A nanobody against a Sphingomonas PqqD family protein

The target is a PqqD family protein from an unclassified Sphingomonas.

Target sequence: MTITDDMMISQTGNALSTEIDGEAVLIGLETGRYFGLDSIGTEIWRRIEQPCRLDRLCTDLAEAFEGDPAMITAETRAFLALLVERDLARAA

Starting nanobody, numbered sequentially along the chain: EVQLVESGGGVVQPGGSLRLSCVASRIKLRFSEMAWYRQTPGNQRDWLATIMIIGFREYADSVKGRFTVSRDNAKNTVYLQMNSLRPEDTALYYCRDDELDYWGQGTLVTVSS

Here is the predicted structure of the unmutated complex.
């Protein structure tokens, strides 16, 4: 699935989540699959608890984190694609 | 040529912990999909865990809650932290670059009383 800049990204609600030492642990409710996120992934996860435009999300993350904004954007898009593939997030 | 070198295996009692390391050369692990597998004699290699971009991690049912995969990009190293080890975890453990299909030589873990 291709995610475009004007799409709204949000959690599907199809996973239980908790945080251990600032890092999210996710368990898919239907599949029982077990996932982990690092601190950056956890921050992205928090920011999509409510629907958020992809372009706005990437802009906000580039301002919040140190590093190359283009790299942050590319990595964020790749990460979100992984979440959508696992039915943890949706893009609409 | 890409090389993956596992280390950290050894003998441990049930309930114990080990941390395995996989050091990579000639690739940057930050952008790689890296996985851990294990193998017992006469069997196929079983997938255990994968670490992907921005530390997105996925685990097999057999190890969830007990094993944690992580990556240190500065050291170009992937780790497998193994807790609450059981005798059935005894195996040869491999790291793999799933995209390039490169395997390490493996490190042996033995869990016995």
């Amino acid at each position: 699935m291709t995610i475009t800049d004007d799409m709204m990204i949000s959690q599907t609600g199809n996973a239980l989540s908790t945080e251990i030492d600032g890092e999210a642990v996710l368990i898919g409710l239907e599949t029982g699959r077990y996932f982990g996120l690092d601190s950056i992934g956890t921050e992205i996860w928090r920011r999509i608890e409510q629907p958020c435009r992809l372009d706005r999300l990437c802009t906000d993350l580039a301002e919040a984190f140190e590093g190359d904004p283009a790299m942050i954007t590319a990595e964020t898009r790749a990460f979100l694609a992984l979440l959508v593939e696992r039915d943890l997030a949706r893009a609409a | 040529e890409v090389q993956l070198v596992e280390s950290g295996g050894g003998v441990v009692q049930p309930g114990g912990s080990l941390r395995l390391s996989c050091v990579a050369s000639r690739i940057k692990l930050r952008f790689s999909e890296m996985a851990w597998y294990r193998q017992t004699p006469g069997n196929q290699r079983d997938w255990l865990a994968t670490i992907m971009i921005i530390g997105f991690r996925e685990y097999a049912d057999s190890v969830k809650g007990r094993f944690t995969v992580s990556r240190d990009n500065a050291k170009n190293t992937v780790y497998l932290q193994m807790n609450s080890l059981r005798p059935e975890d005894t195996a040869l453990y491999y790291c793999r670059d799933d995209e390039l299909d490169y395997w390490g030589q493996g490190t042996l873990v033995t869990v016995s009383s």

All structures and outcomes here come from comparing computed models of the complex, and none has been measured.

The first step, F56W in the binder's CDR2, is predicted to diminish binding greatly. The original Phe56 sits among target residues Phe35, Leu37, Phe79, Leu82, Leu83, Arg86 and Leu88, a mostly hydrophobic pocket between a strand and a helix. With tryptophan, the nanobody cannot be placed reliably on the target, which suggests that the larger ring suits this pocket poorly. The starting design remains the running best.

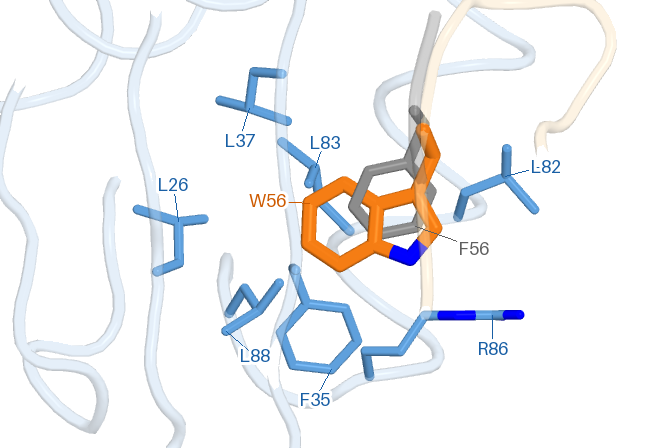
F56W laid onto the earlier design's pose, with the old side chain in gray, the new one in orange, and target residues including Phe35, Leu37, Leu82 and Leu83 in blue. Only one of the repeated predictions is pictured each time, with dashes for its possible hydrogen bonds; the text follows the consensus of the predictions, so the two can differ.

With R30I, in CDR1, the modelled interaction gets much weaker. Binder Arg30 forms a salt bridge with Glu75 on the target helix, a pairing that a short, uncharged isoleucine cannot make. The variant has no dependable pose, so the missing charge is a likely explanation that cannot be checked against new contacts. Arginine stays.

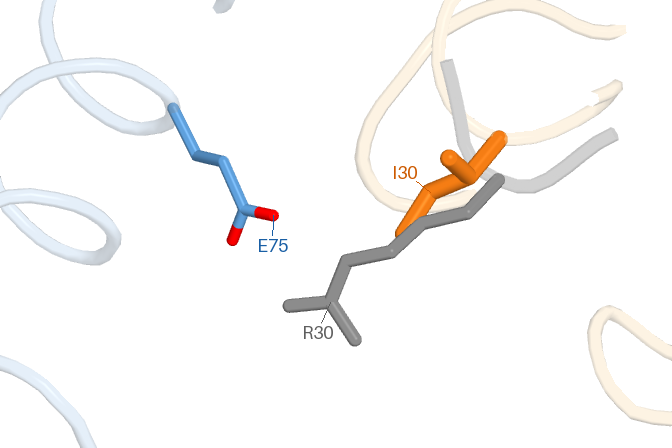
R30I beside target Glu75.

The next step combines I54L and R57K in CDR2, and the variant is predicted to bind more tightly. Leu54 lies against target Ile40, Glu75 and Phe79, as the isoleucine did. Lys57 keeps the arginine's packing and backbone hydrogen bond with target Gly36, but gives up a salt bridge to Glu23 and a hydrogen bond to the backbone of Leu37. These contacts do not explain the gain. Leucine's different branching may fit better, but neither mutation can be credited separately. Both enter the running best.

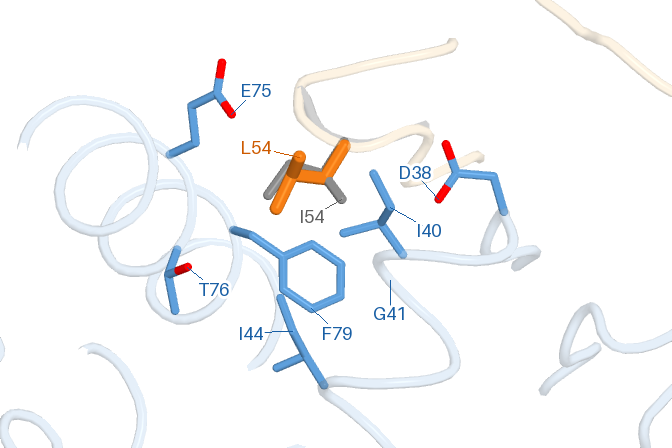
I54L among target residues including Ile40, Ile44, Glu75 and Phe79.

Pairing I53V with F56W, both in CDR2, gives a design that underperforms badly in silico. Val53 retains the contacts with target Glu75, Ala78 and Phe79, and Trp56 meets the same pocket residues as phenylalanine. Elsewhere, binder Arg30 and Phe31 gain packing on target Glu75 and Ala74, and Leu54 gains a backbone hydrogen bond to target Asp38. Along the target strand, however, binder Lys57 stops packing against Gly36, and binder Tyr59 loses its backbone hydrogen bond to Tyr34. Given the result of F56W alone, the bulky ring is the likelier cause, perhaps by levering the binder off the strand. The pair is discarded.

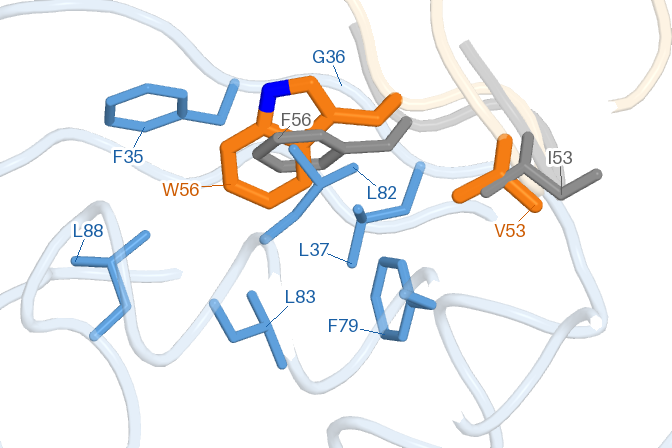
The F56W and I53V variant, with target residues including Phe35, Gly36, Leu37 and Phe79.

Y59D, at the end of CDR2, weakens the modelled interaction. Tyr59 rests against target Tyr34 and shares a backbone hydrogen bond with it, whereas Asp59 only grazes that residue. Aspartate has the same backbone groups available, so the loss suggests that the aromatic side chain helps hold the main chain in position. The running best keeps its tyrosine.

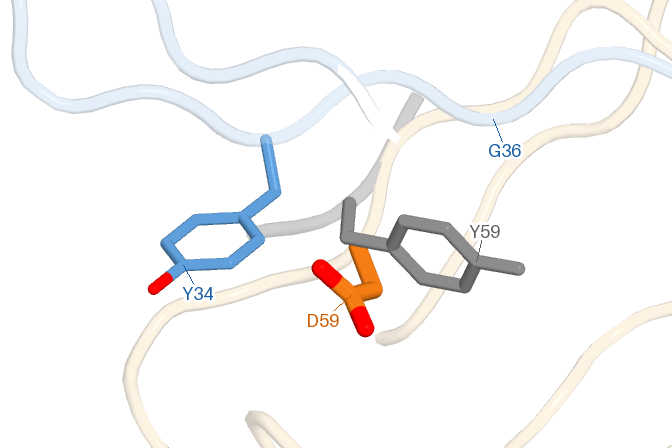
Y59D near target Tyr34 and Gly36.

The CDR2 mutation G55S is predicted to boost binding. Glycine makes only glancing contact with target Gly36, Leu37 and Asp38, while serine settles against Asp38. Packing also appears between binder Trp47 and target Arg33, and between binder Met52 and target Arg86. A small polar side chain is a reasonable neighbor for a carboxylate, and replacing a flexible glycine may also steady the loop. Ser55 is carried forward.

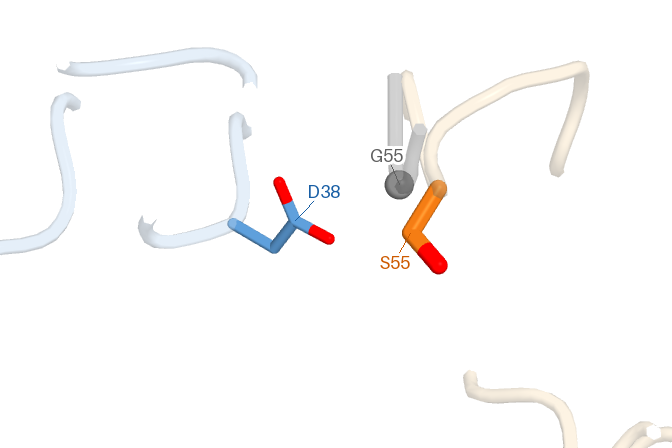
G55S next to target Asp38.

One position earlier, L54S yields a variant predicted to bind far more weakly. Leu54 covers target Ile40, Glu75 and Phe79, and with serine there no convincing arrangement of the complex emerges. Both isoleucine and leucine serve at this position, so it probably needs hydrophobic bulk that a short hydroxyl side chain cannot supply. Leucine is retained.

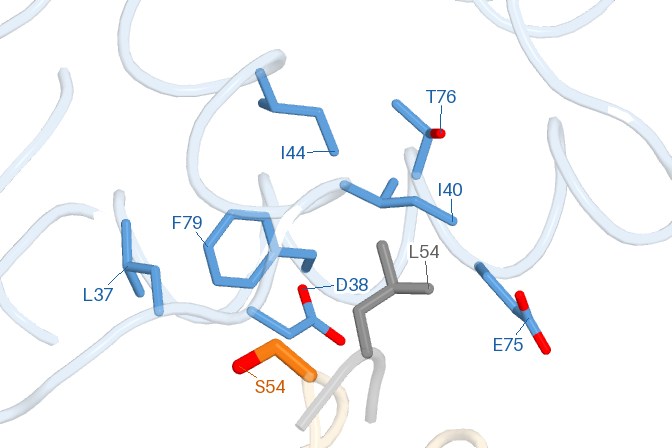
L54S with target residues including Leu37, Ile40, Glu75 and Phe79.

Tried alone, I53V outperforms the running best in silico. Valine touches the same target residues as isoleucine: Glu75, Ala78 and Phe79. The new contacts are in CDR1, where Arg30 now packs against target Met71 and Glu75, and Phe31 against target Ala74. Trimming one carbon may let the neighboring loop lie closer to the helix. The result also supports blaming tryptophan for the earlier I53V and F56W outcome, although the background now includes Ser55. Val53 joins the running best.

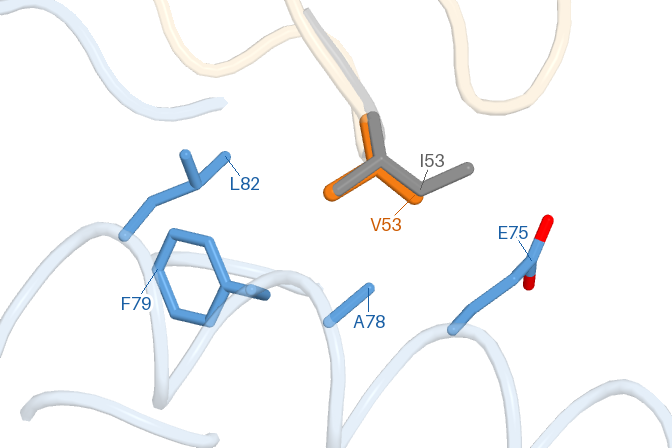
I53V facing target Glu75, Ala78, Phe79 and Leu82.

S55N leaves predicted binding about the same. Asparagine keeps serine's contact with target Asp38 and adds a hydrogen bond to it. Such a bond need not bring a net gain, possibly because both partners must give up bonds to water to form it. Ser55 remains in place.

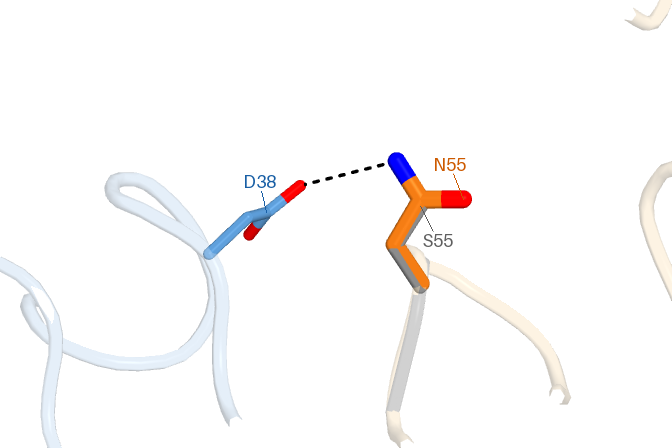
S55N beside target Asp38.

In CDR3, D101G makes no appreciable difference to the modelled interaction. Neither aspartate nor glycine has a persistent contact with the target here, which fits the neutral result. The mutation is not adopted.

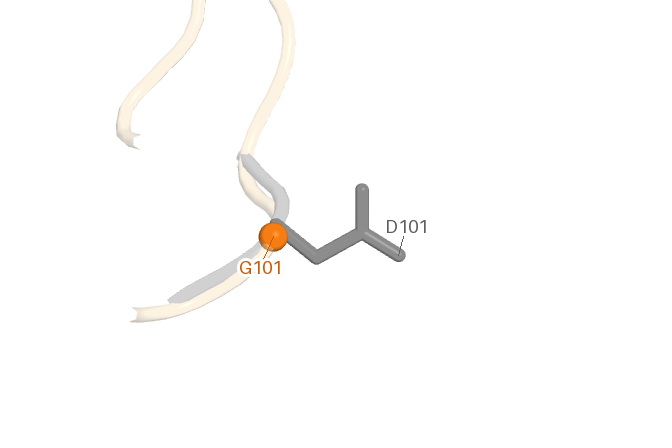
D101G, with no target residue close enough to be drawn.

Together, F31Y in CDR1 and F56Y in CDR2 are predicted to diminish binding sharply. In the running best, Phe31 lies along target Met71, Ala74, Glu75 and Ala78, while Phe56 occupies the hydrophobic pocket. Each mutation adds only a hydroxyl, yet the variant has no trustworthy bound position. Burying a hydroxyl without a partner is costly, and that could well happen at position 56, but this step does not separate the two changes. Both phenylalanines stay.

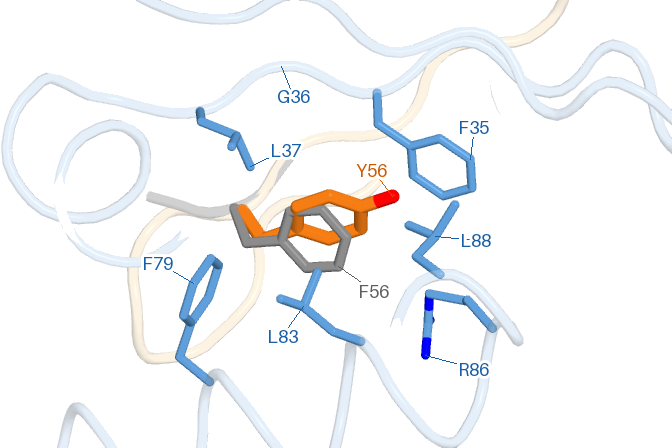
F56Y laid onto the earlier design's pose, with target residues including Phe35, Leu37, Phe79 and Leu83.

The F56R variant is predicted to bind much more weakly. Phenylalanine's contacts with target Phe35, Leu37, Phe79, Leu82, Leu83 and Arg86 give way to a complex that cannot be modelled with confidence. Arginine would bring a positive charge into largely nonpolar surroundings and close to target Arg86, and both are probably unfavorable. The running best is unchanged.

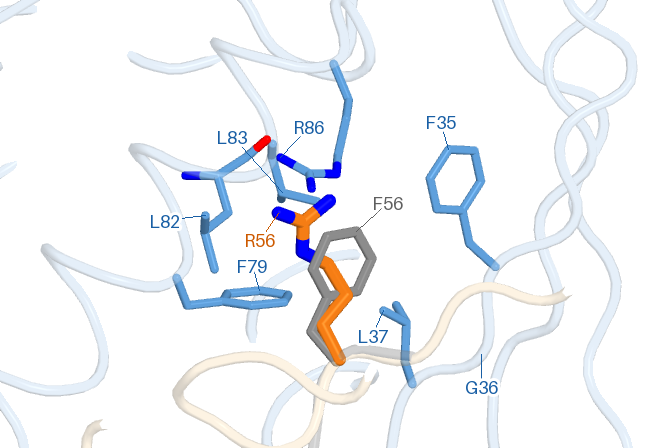
F56R laid onto the earlier design's pose, among target residues including Phe35, Phe79, Leu82 and Arg86.

When F31N in CDR1 is combined with E58S in CDR2, the modelled interaction gets far weaker. Binder Glu58 forms salt bridges with target Arg33 and Arg86 and leans on Phe35, while binder Phe31 covers part of the target helix. The variant finds no reliable pose. Serine lacks the charge and asparagine lacks the broad nonpolar face, so either loss, or both, could be responsible. Neither mutation is kept.

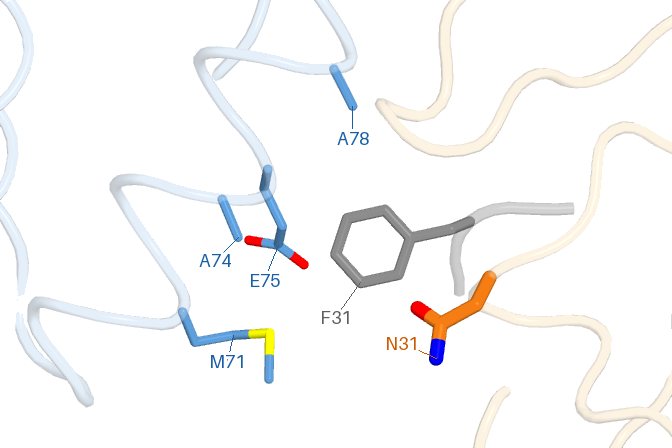
F31N laid onto the earlier design's pose, beside target Met71, Ala74, Glu75 and Ala78.

A design carrying M52K and Y59T, both in CDR2, underperforms in silico. Met52 contacts target Leu82 and Arg86. Lysine still reaches Leu82, but places its positive charge near that of Arg86. Meanwhile, Thr59 loses the tyrosine's backbone hydrogen bond to target Tyr34 and makes no lasting contact, much as happened with aspartate. Charge repulsion and a loosened strand pairing are both plausible causes, and their shares are unknown. Met52 and Tyr59 are retained.

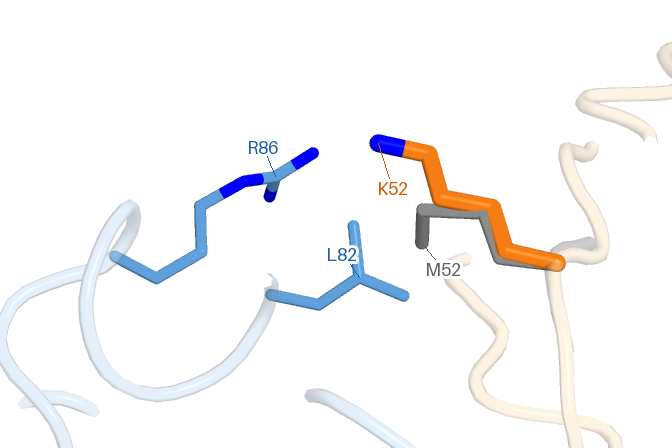
M52K near target Leu82 and Arg86.

E58K is predicted to diminish binding severely. Glutamate's salt bridges to target Arg33 and Arg86 are impossible for lysine, and the nanobody's placement becomes uncertain. The likely reason is that the reversal turns attraction to both arginines into repulsion. Because this mutation is made alone, it shows directly that the prediction is sensitive to position 58. Glutamate stays.

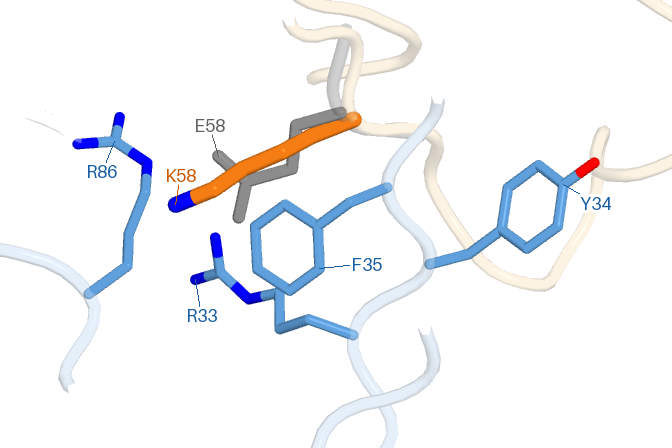
E58K laid onto the earlier design's pose, with target Arg33, Tyr34, Phe35 and Arg86.

With R30L in CDR1, the nanobody is predicted to bind more weakly. Arg30 lies against target Met71 and Glu75 and forms a salt bridge with the latter, whereas leucine scarcely reaches either. The penalty is smaller than that of R30I, though the two were tried in different backgrounds. Both results suggest that a hydrophobic side chain cannot replace arginine's length and charge. The mutation is set aside.

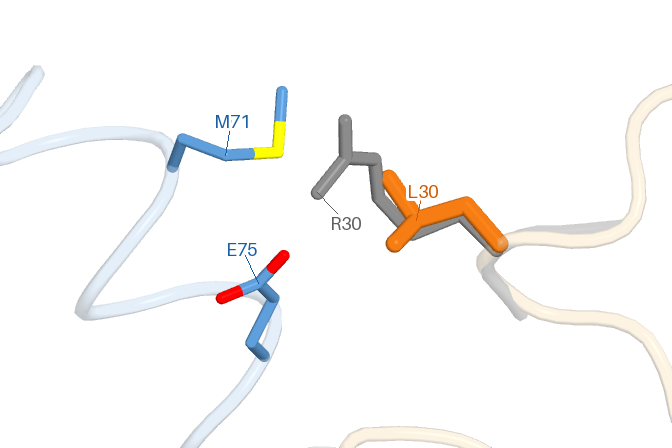
R30L beside target Met71 and Glu75.

The best design overall carries I53V, I54L, G55S and R57K, all in CDR2. It is predicted to bind far more tightly than the starting nanobody, and its interface is modelled with confidence.

Final sequence: EVQLVESGGGVVQPGGSLRLSCVASRIKLRFSEMAWYRQTPGNQRDWLATIMVLSFKEYADSVKGRFTVSRDNAKNTVYLQMNSLRPEDTALYYCRDDELDYWGQGTLVTVSS

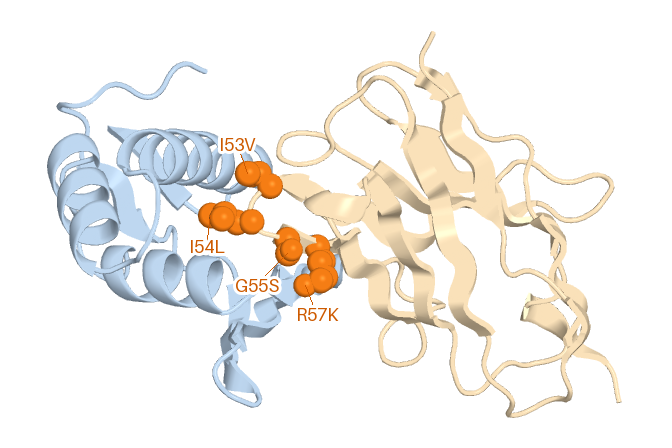
The whole final complex, with the target in pale blue, the binder in pale orange, and the side chains that differ from the start as orange spheres.

Against this target, the predictions favor a binder whose CDR2 supplies a closely fitted hydrophobic core. Phe56 fills the pocket lined by target Phe35, Leu37, Phe79, Leu82 and Leu83. Beside it, position 54 needs an aliphatic side chain such as leucine against target Ile40 and Phe79, and position 53 does better with valine than with isoleucine. At position 55, serine improves on glycine next to target Asp38, and asparagine does about as well as serine.

Around that core, the predictions favor complementary charges and backbone pairing. Binder Glu58 bridges target Arg33 and Arg86, and binder Arg30 meets target Glu75. Binder Lys57 and Tyr59 form backbone hydrogen bonds with target Gly36 and Tyr34, and only tyrosine, of the residues tried at 59, sustains the latter bond. Binder Phe31 and Met52 add nonpolar cover along the helix, although their importance is less certain because each was changed only alongside another residue.

The changes to avoid are a larger ring or a positive charge at 56, a small polar residue at 54, an aliphatic residue at 30, a positive charge at 58 and a short polar or acidic residue at 59. Evidence from paired mutations also argues, less firmly, against tyrosine at 31 and 56, asparagine at 31, serine at 58 and lysine at 52.